Client: The target is phosphoglycerate mutase from Flavobacterium: MRKLIISLLFLVLSAGAWSQTTTIYLIRHAEKVDNSKNPDLSKSGWERAEHWKTILNQVPLKAVYSTDYLRTVQTATPTVTSKNLEIIKYDPKTLDLEKLKNEHKGQAILIVGHSNTTPDLANKIINQKVYAPIDDTVFGNLYIITISGNEVSHQLLQGL

The starting nanobody, numbered sequentially along its chain, is: QVQLQESGGGLVQPGGSLRLSCIASGRTSDIFYMGWFRQVPGKERTFVSGIYGRSDYTYYVNSVKGRFTISRDRAKNTVYLQMNSLKPEDTAVYYCAARTFDGLKQYWGQGTQVTVSS

Modelled complex:
């Protein structure tokens, strides 16, 4: 009886620890109005940003990260507005991935970036060179990375 | 750095109309989003409508589409919500919201009560 109770309590505590999962969602900014240095989103870009809000509606995001450009900030804006979150700015060149993972252990986060930096960041998190740069005409890629202990899994959904 | 003040709430019969206004003051040149939320007691605030960017892209939740219209007068730093064909389920406190680009912070007004009942 006492050995069974102690073993059951240990299994519950162990299962709780092993079930802690960090989920990282990565997307490129939506369509831009032009090729100027820091453009707004186009009309279709805003429609896509609203679509991202709908896709992520049931995801319990704890934080949203964006590079410091209008197109990336605006892509995140419908989502952070509906969830009453603030956008955290980051620089892809200086982002400390271990600090990021530790700060959001057991949480879900969104990271908005660019055609080169978004797949590059996904590759750095999974520690493998799996994902190529995004074609300039593609805006509907969703990278999903799941971290549980030392295990890292990933998937890419396209056409969103 | 941004202050928001709503007005135009009140009591109205079903099928009636109200126009809400929200005046922004302070550091308004950085505002790139303004919009409306509503809250029923005991529930969280929920998004109603927004107006975004320099091109004034507009968005509405499905339950108000075709009945509500958001617009902005940039010269007066004012956003409006024209609410037509009001229903009892539109009864709520309506809050104005804004975001500025430089701070990425969301600002809130004090709220204005809208009551739809016979």
């Amino acid at each position: 009886m006492r050995k069974l109770i102690i073993s059951l309590l240990f299994l519950v505590l162990s299962a709780g620890a092993w079930s802690q999962t960090t989920t990282i969602y990565l997307i490129r900014h939506a369509e831009k109005v032009d090729n100027s240095k820091n453009p707004d989103l186009s009309k279709s870009g805003w429609e896509r940003a609203e679509h991202w809000k709908t896709i992520l509606n049931q995801v319990p995001l704890k934080a949203v990260y964006s590079t410091d450009y209008l197109r990336t900030v605006q892509t995140a804006t419908p989502t952070v507005t509906s969830k009453n979150l603030e956008i955290i700015k980051y620089d892809p060149k200086t982002l400390d991935l271990e600090k990021l993972k530790n700060e959001h252990k057991g949480q879900a986060i969104l990271i908005v970036g660019h055609s080169n930096t978004t797949p590059d960041l996904a590759n750095k998190i999974i520690n493998q060179k799996v994902y190529a740069p995004i074609d300039d005409t593609v805006f509907g890629n969703l990278y999903i990375i799941t971290i549980s202990g030392n295990e890292v899994s990933h998937q890419l959904l396209q056409g969103l | 750095q941004v202050q928001l003040q709503e007005s135009g709430g009140g009591l109205v019969q079903p099928g009636g109309s109200l126009r809400l206004s929200c005046i922004a003051s302070g550091r308004t040149s950085d505002i790139f989003y303004m919009g409306w939320f509503r809250q029923v007691p005991g529930k969280e605030r929920t998004f109603v409508s927004g107006i975004y960017g320099r091109s004034d892209y507009t968005y509405y939740v499905n339950s108000v589409k075709g009945r509500f219209t958001i617009s902005r007068d940039r010269a007066k730093n004012t956003v409006y919500l024209q609410m037509n064909s009001l229903k009892p389920e539109d009864t709520a406190v309506y809050y104005c919201a804004a975001r500025t680009f430089d701070g990425l912070k969301q600002y809130w007004g004090q709220g204005t009560q809208v009551t739809v009942s016979s």

Consultant: Every structure and outcome here is computed by a prediction model, and real binding may differ.

Client: What does Y57H/R99Y do, in the binder's CDR2 and CDR3?

Consultant: The starting nanobody has no reliable placement, so neither old residue has known contacts. Predicted affinity is lower. The mutant is also unplaced, leaving no structural explanation.

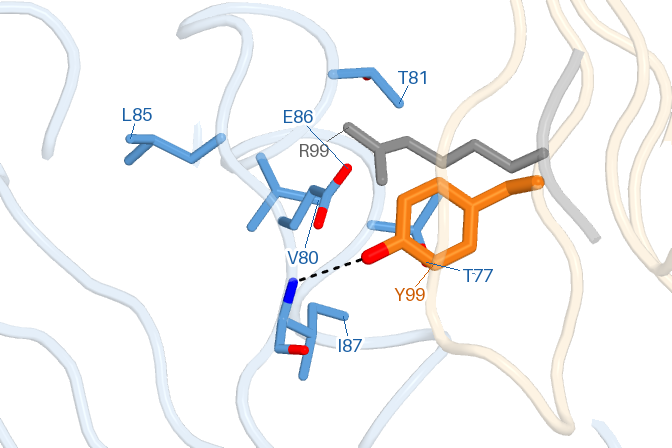
R99Y near target Thr77, Val80 and Thr81, with the old side chain gray, the new one orange and target residues blue. These views use one predicted model apiece and draw its polar contacts as dashes; the text follows the consensus of the predictions, so the two can differ.

Client: And Y52E/L104I, in the same loops?

Consultant: Again there are no trustworthy contacts to start from. The calculation disfavors the pair, and the binding mode stays unresolved.

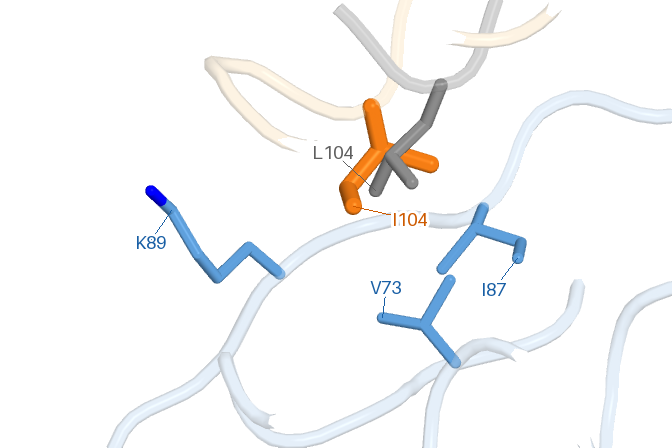
L104I with target Val73, Ile87 and Lys89.

Client: What about Y59V/R99W?

Consultant: Tyr59 in CDR2 and Arg99 in CDR3 likewise lack defined partners. This mutant is predicted to stabilize the complex and becomes the reference. A pose emerges, with Val59 against target Glu50 and Trp99 on target Thr77 and Val80. An indole plausibly suits that uncharged patch better than arginine, though either swap could be responsible.

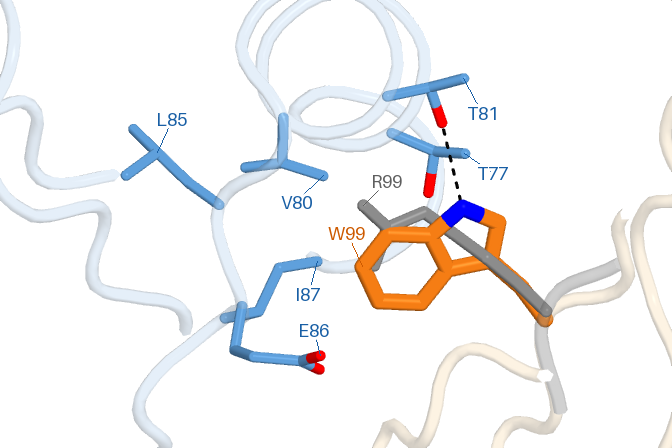
R99W with target Thr77, Val80 and Thr81.

Client: How does S55P fare?

Consultant: Ser55 in CDR2 only grazes target Trp46. The predicted effect is negative, and the pose becomes uncertain. So little contact is at stake that proline's backbone constraint is the likelier cause.

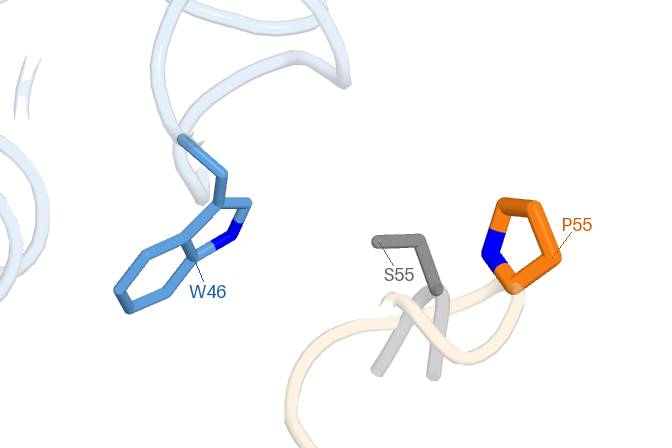
S55P overlaid on the earlier design's pose, with target Trp46.

Client: And Y57G?

Consultant: Tyr57 in CDR2 lies against Lys43, Trp46 and Glu47 on a target helix. The swap is predicted to be very damaging, with no dependable pose left. Glycine presumably gives up that packing and loosens the loop.

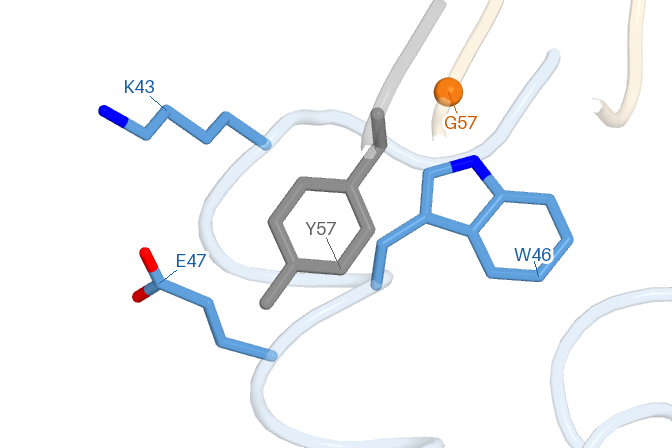
Y57G with target Lys43, Trp46 and Glu47.

Client: What happens with F32K?

Consultant: Phe32 in CDR1 rests on Val73, Gln74 and Thr77 of another target helix. Predicted affinity is much lower, and the model cannot place the binder. A flexible, charged chain probably substitutes poorly for a flat ring on this neutral surface.

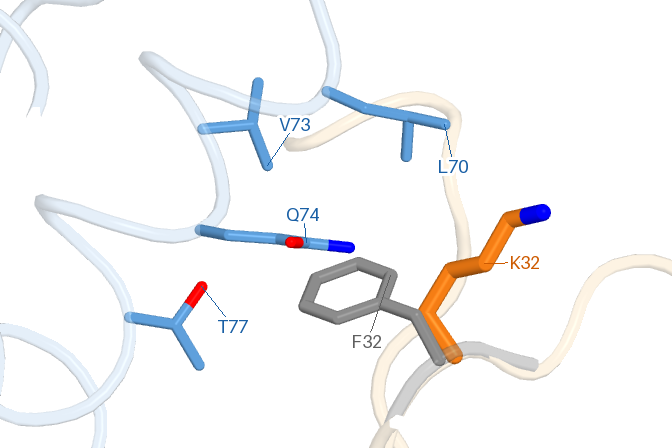
F32K overlaid on the earlier design's pose, with target Val73, Gln74 and Thr77.

Client: And F32A/R54F?

Consultant: Phe32 covers that same patch, while Arg54 in CDR2 forms a salt bridge with target Asp40. The pair is strongly disfavored by the calculation, and no clear pose survives. Losing the ring, the charge or both could explain it.

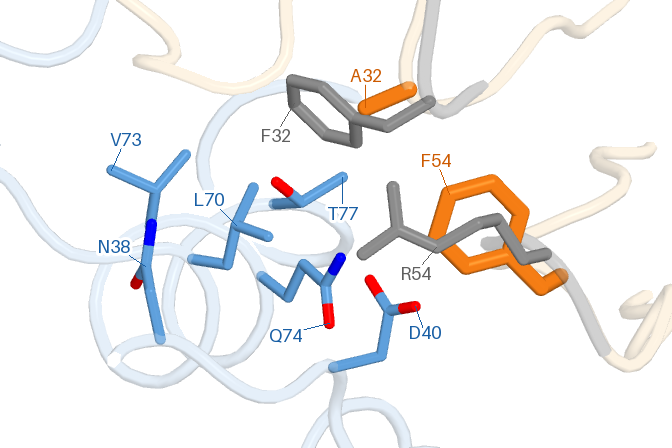
F32A/R54F with target Asp40, Val73, Gln74 and Thr77.

Client: What about R54H/F101L?

Consultant: Arg54 pairs with target Asp40, and Phe101 in CDR3 nestles against target Asp68, Tyr69, Leu70 and Val73. These swaps are predicted to destabilize the complex greatly, leaving its geometry in doubt. Histidine is shorter and mostly neutral, and leucine offers less surface than phenylalanine, but their effects cannot be separated.

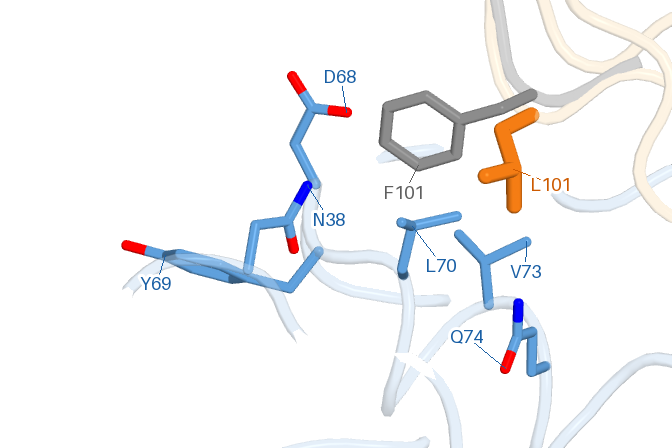
F101L overlaid on the earlier design's pose, with target Asp68, Tyr69, Leu70 and Val73.

Client: How about F32Y?

Consultant: The reference still has Phe32 on target Val73, Gln74 and Thr77. The predicted effect is strongly positive, making this the new reference. Tyr32 keeps those contacts and adds a hydrogen bond to Thr77. The likely benefit is a polar anchor gained without sacrificing the ring's packing.

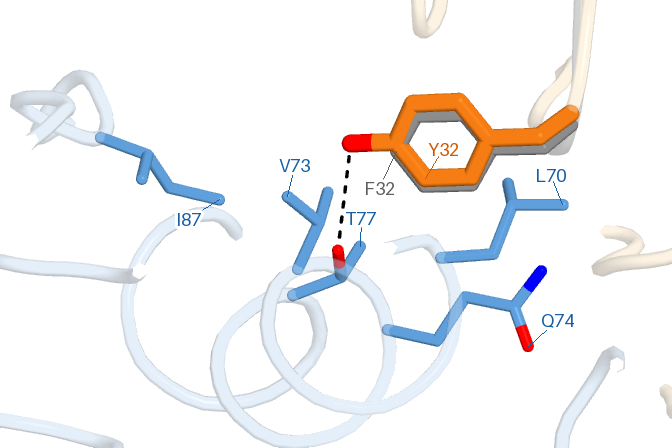
F32Y with target Val73, Gln74 and Thr77.

Client: And Y32L?

Consultant: Tyr32 supplies both that packing and the bond to target Thr77. Predicted affinity is far lower with leucine, and the placement becomes unreliable. Hydrophobicity alone seems insufficient here, since leucine has neither the flat face nor the hydroxyl.

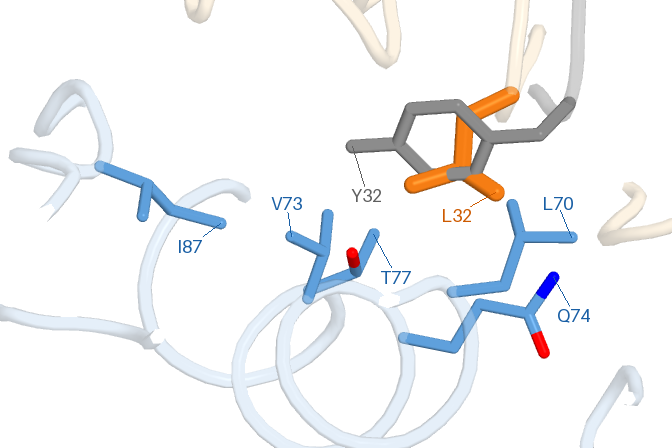
Y32L with target Val73, Gln74 and Thr77.

Client: What does G53L/F101M do?

Consultant: Gly53 in CDR2 brushes target Trp46 and Gln74, while Phe101 sits against the patch around target Tyr69. The combination is predicted to be highly damaging and yields no settled pose. Leucine may crowd a tight spot, or methionine may fit less well than a rigid ring.

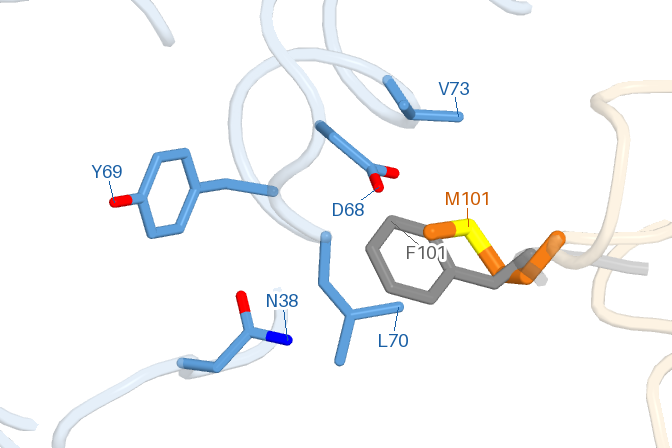
F101M with target Asp68, Tyr69, Leu70 and Val73.

Client: And V59P/L104I?

Consultant: Val59 touches target Glu50, and Leu104 in CDR3 lies against target Val73, Ile87 and Lys89. The calculation heavily disfavors this mutant and cannot position it convincingly. Proline could distort the backbone, or isoleucine's branching could spoil the fit. L104I also came paired earlier, so its own effect remains unknown.

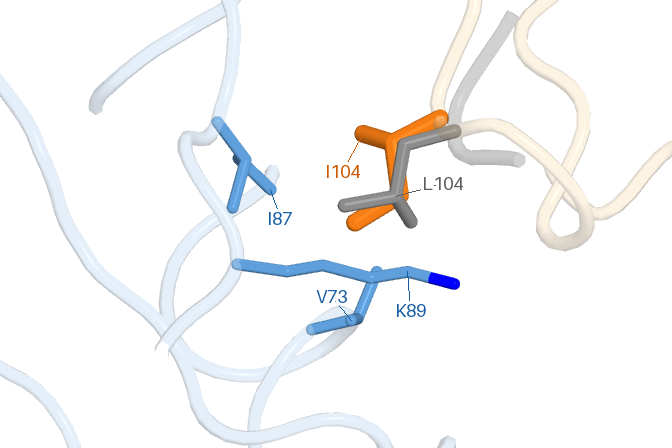
L104I with target Val73, Ile87 and Lys89.

Client: What about Y32F/Y57L?

Consultant: Tyr32 bonds to target Thr77, and Tyr57 currently rests on target Trp46 and Glu47. The predicted effect is sharply negative, with no credible pose. Removing the hydroxyl undoes the earlier gain. However, the previous reference held a pose with Phe32 and differs only at 57, so leucine there probably costs something too.

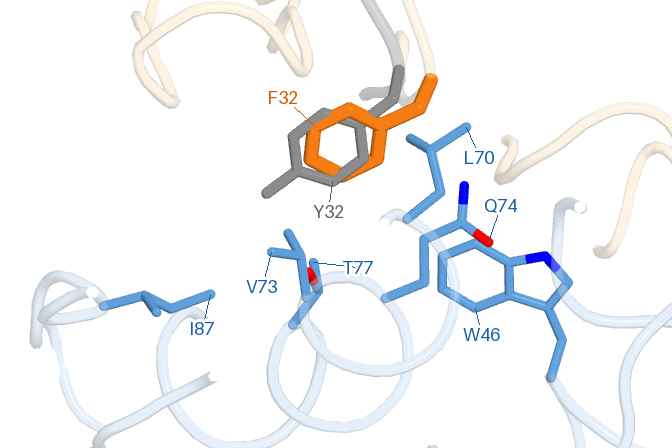
Y32F with target Trp46, Val73, Gln74 and Thr77.

Client: How does Y52I fare?

Consultant: Tyr52 in CDR2 contacts target Trp46 and Thr77, spanning two helices. The swap is predicted to destabilize the complex severely, and the binding mode is unclear. Isoleucine is probably too short to bridge them.

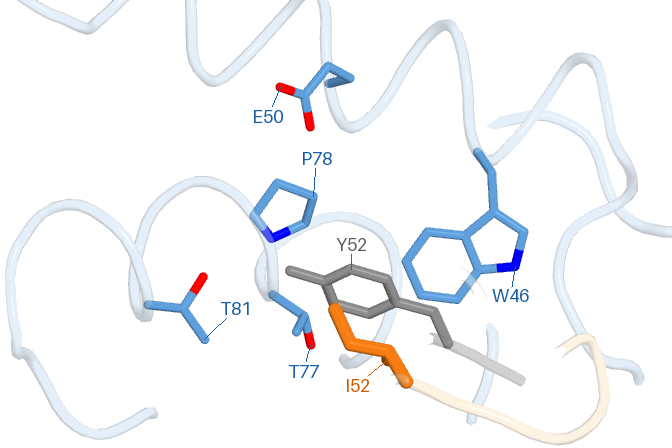
Y52I with target Trp46, Thr77 and Pro78.

Client: And S55V?

Consultant: Ser55 still makes only glancing contact with target Trp46. Valine is predicted to be advantageous, and this mutant becomes the reference. It lightly touches target Leu41, Lys43 and Trp46, while the binder's Arg54 loses its salt bridge to Asp40. A little nonpolar surface without proline's constraint may help, though such faint contacts hardly explain the gain.

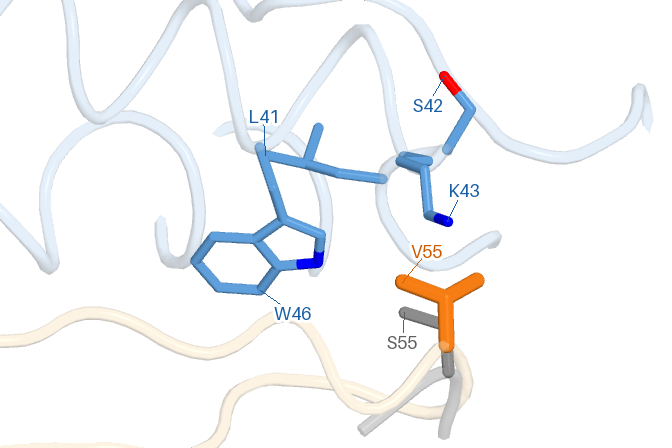
S55V with target Leu41, Lys43 and Trp46.

Client: What happens with V59Y?

Consultant: Val59 sits against target Glu50. Restoring tyrosine makes predicted affinity much lower, so valine stays. Yet Tyr59 touches Glu50 and Lys53, hydrogen-bonds to Lys53, and the Arg54 salt bridge returns. The contacts do not account for this result, which shows that extra bonds need not improve a design.

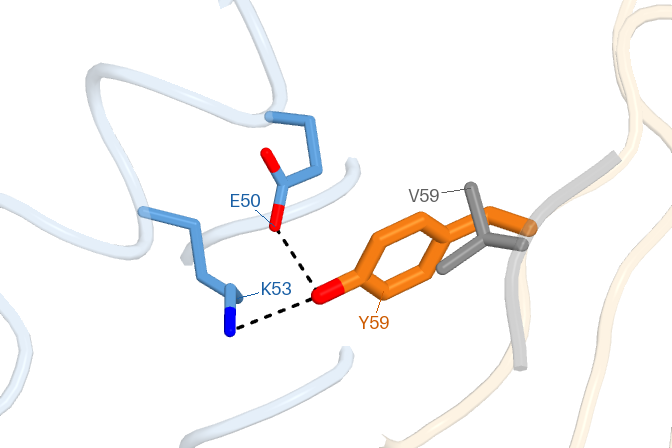
V59Y with target Glu50 and Lys53.

Client: Which design comes out best overall?

Consultant: The one carrying F32Y/S55V/Y59V/R99W, which has a confidently modelled interface and far higher predicted affinity than the start: QVQLQESGGGLVQPGGSLRLSCIASGRTSDIYYMGWFRQVPGKERTFVSGIYGRVDYTVYVNSVKGRFTISRDRAKNTVYLQMNSLKPEDTAVYYCAAWTFDGLKQYWGQGTQVTVSS

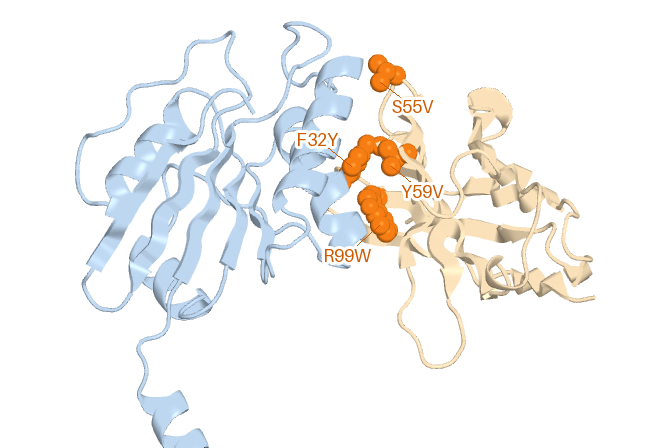
The final complex, with the target pale blue, the binder pale orange and side chains that differ from the start as orange spheres.

Client: So what does this target want from a binder?

Consultant: The predictions favor aromatic side chains across its helices. Single swaps support binder Tyr32 on target Val73, Gln74 and Thr77, with a hydrogen bond to Thr77, along with Tyr52 bridging Trp46 and Thr77, and Tyr57 against Lys43, Trp46 and Glu47. Compact valine is preferred to serine or proline at binder position 55, and to tyrosine at 59.

Other positions change only in pairs, so their requirements are less certain. Binder Trp99 hydrogen-bonds to target Thr81, Phe101 covers the Tyr69 patch, Leu104 meets Val73 and Ile87, and Arg54 keeps a backbone hydrogen bond to Asp40. Untested contacts include the binder's framework Phe37 and Phe47 on target Thr81, Glu44 and Arg45 bonding to Asn84, and CDR3 Gln106 bonding to the Leu85 backbone.

The calculations argue against removing the rings at binder positions 32, 52 and 57, putting lysine at 32 or proline at 55, and choosing a residue merely because it adds a hydrogen bond or salt bridge.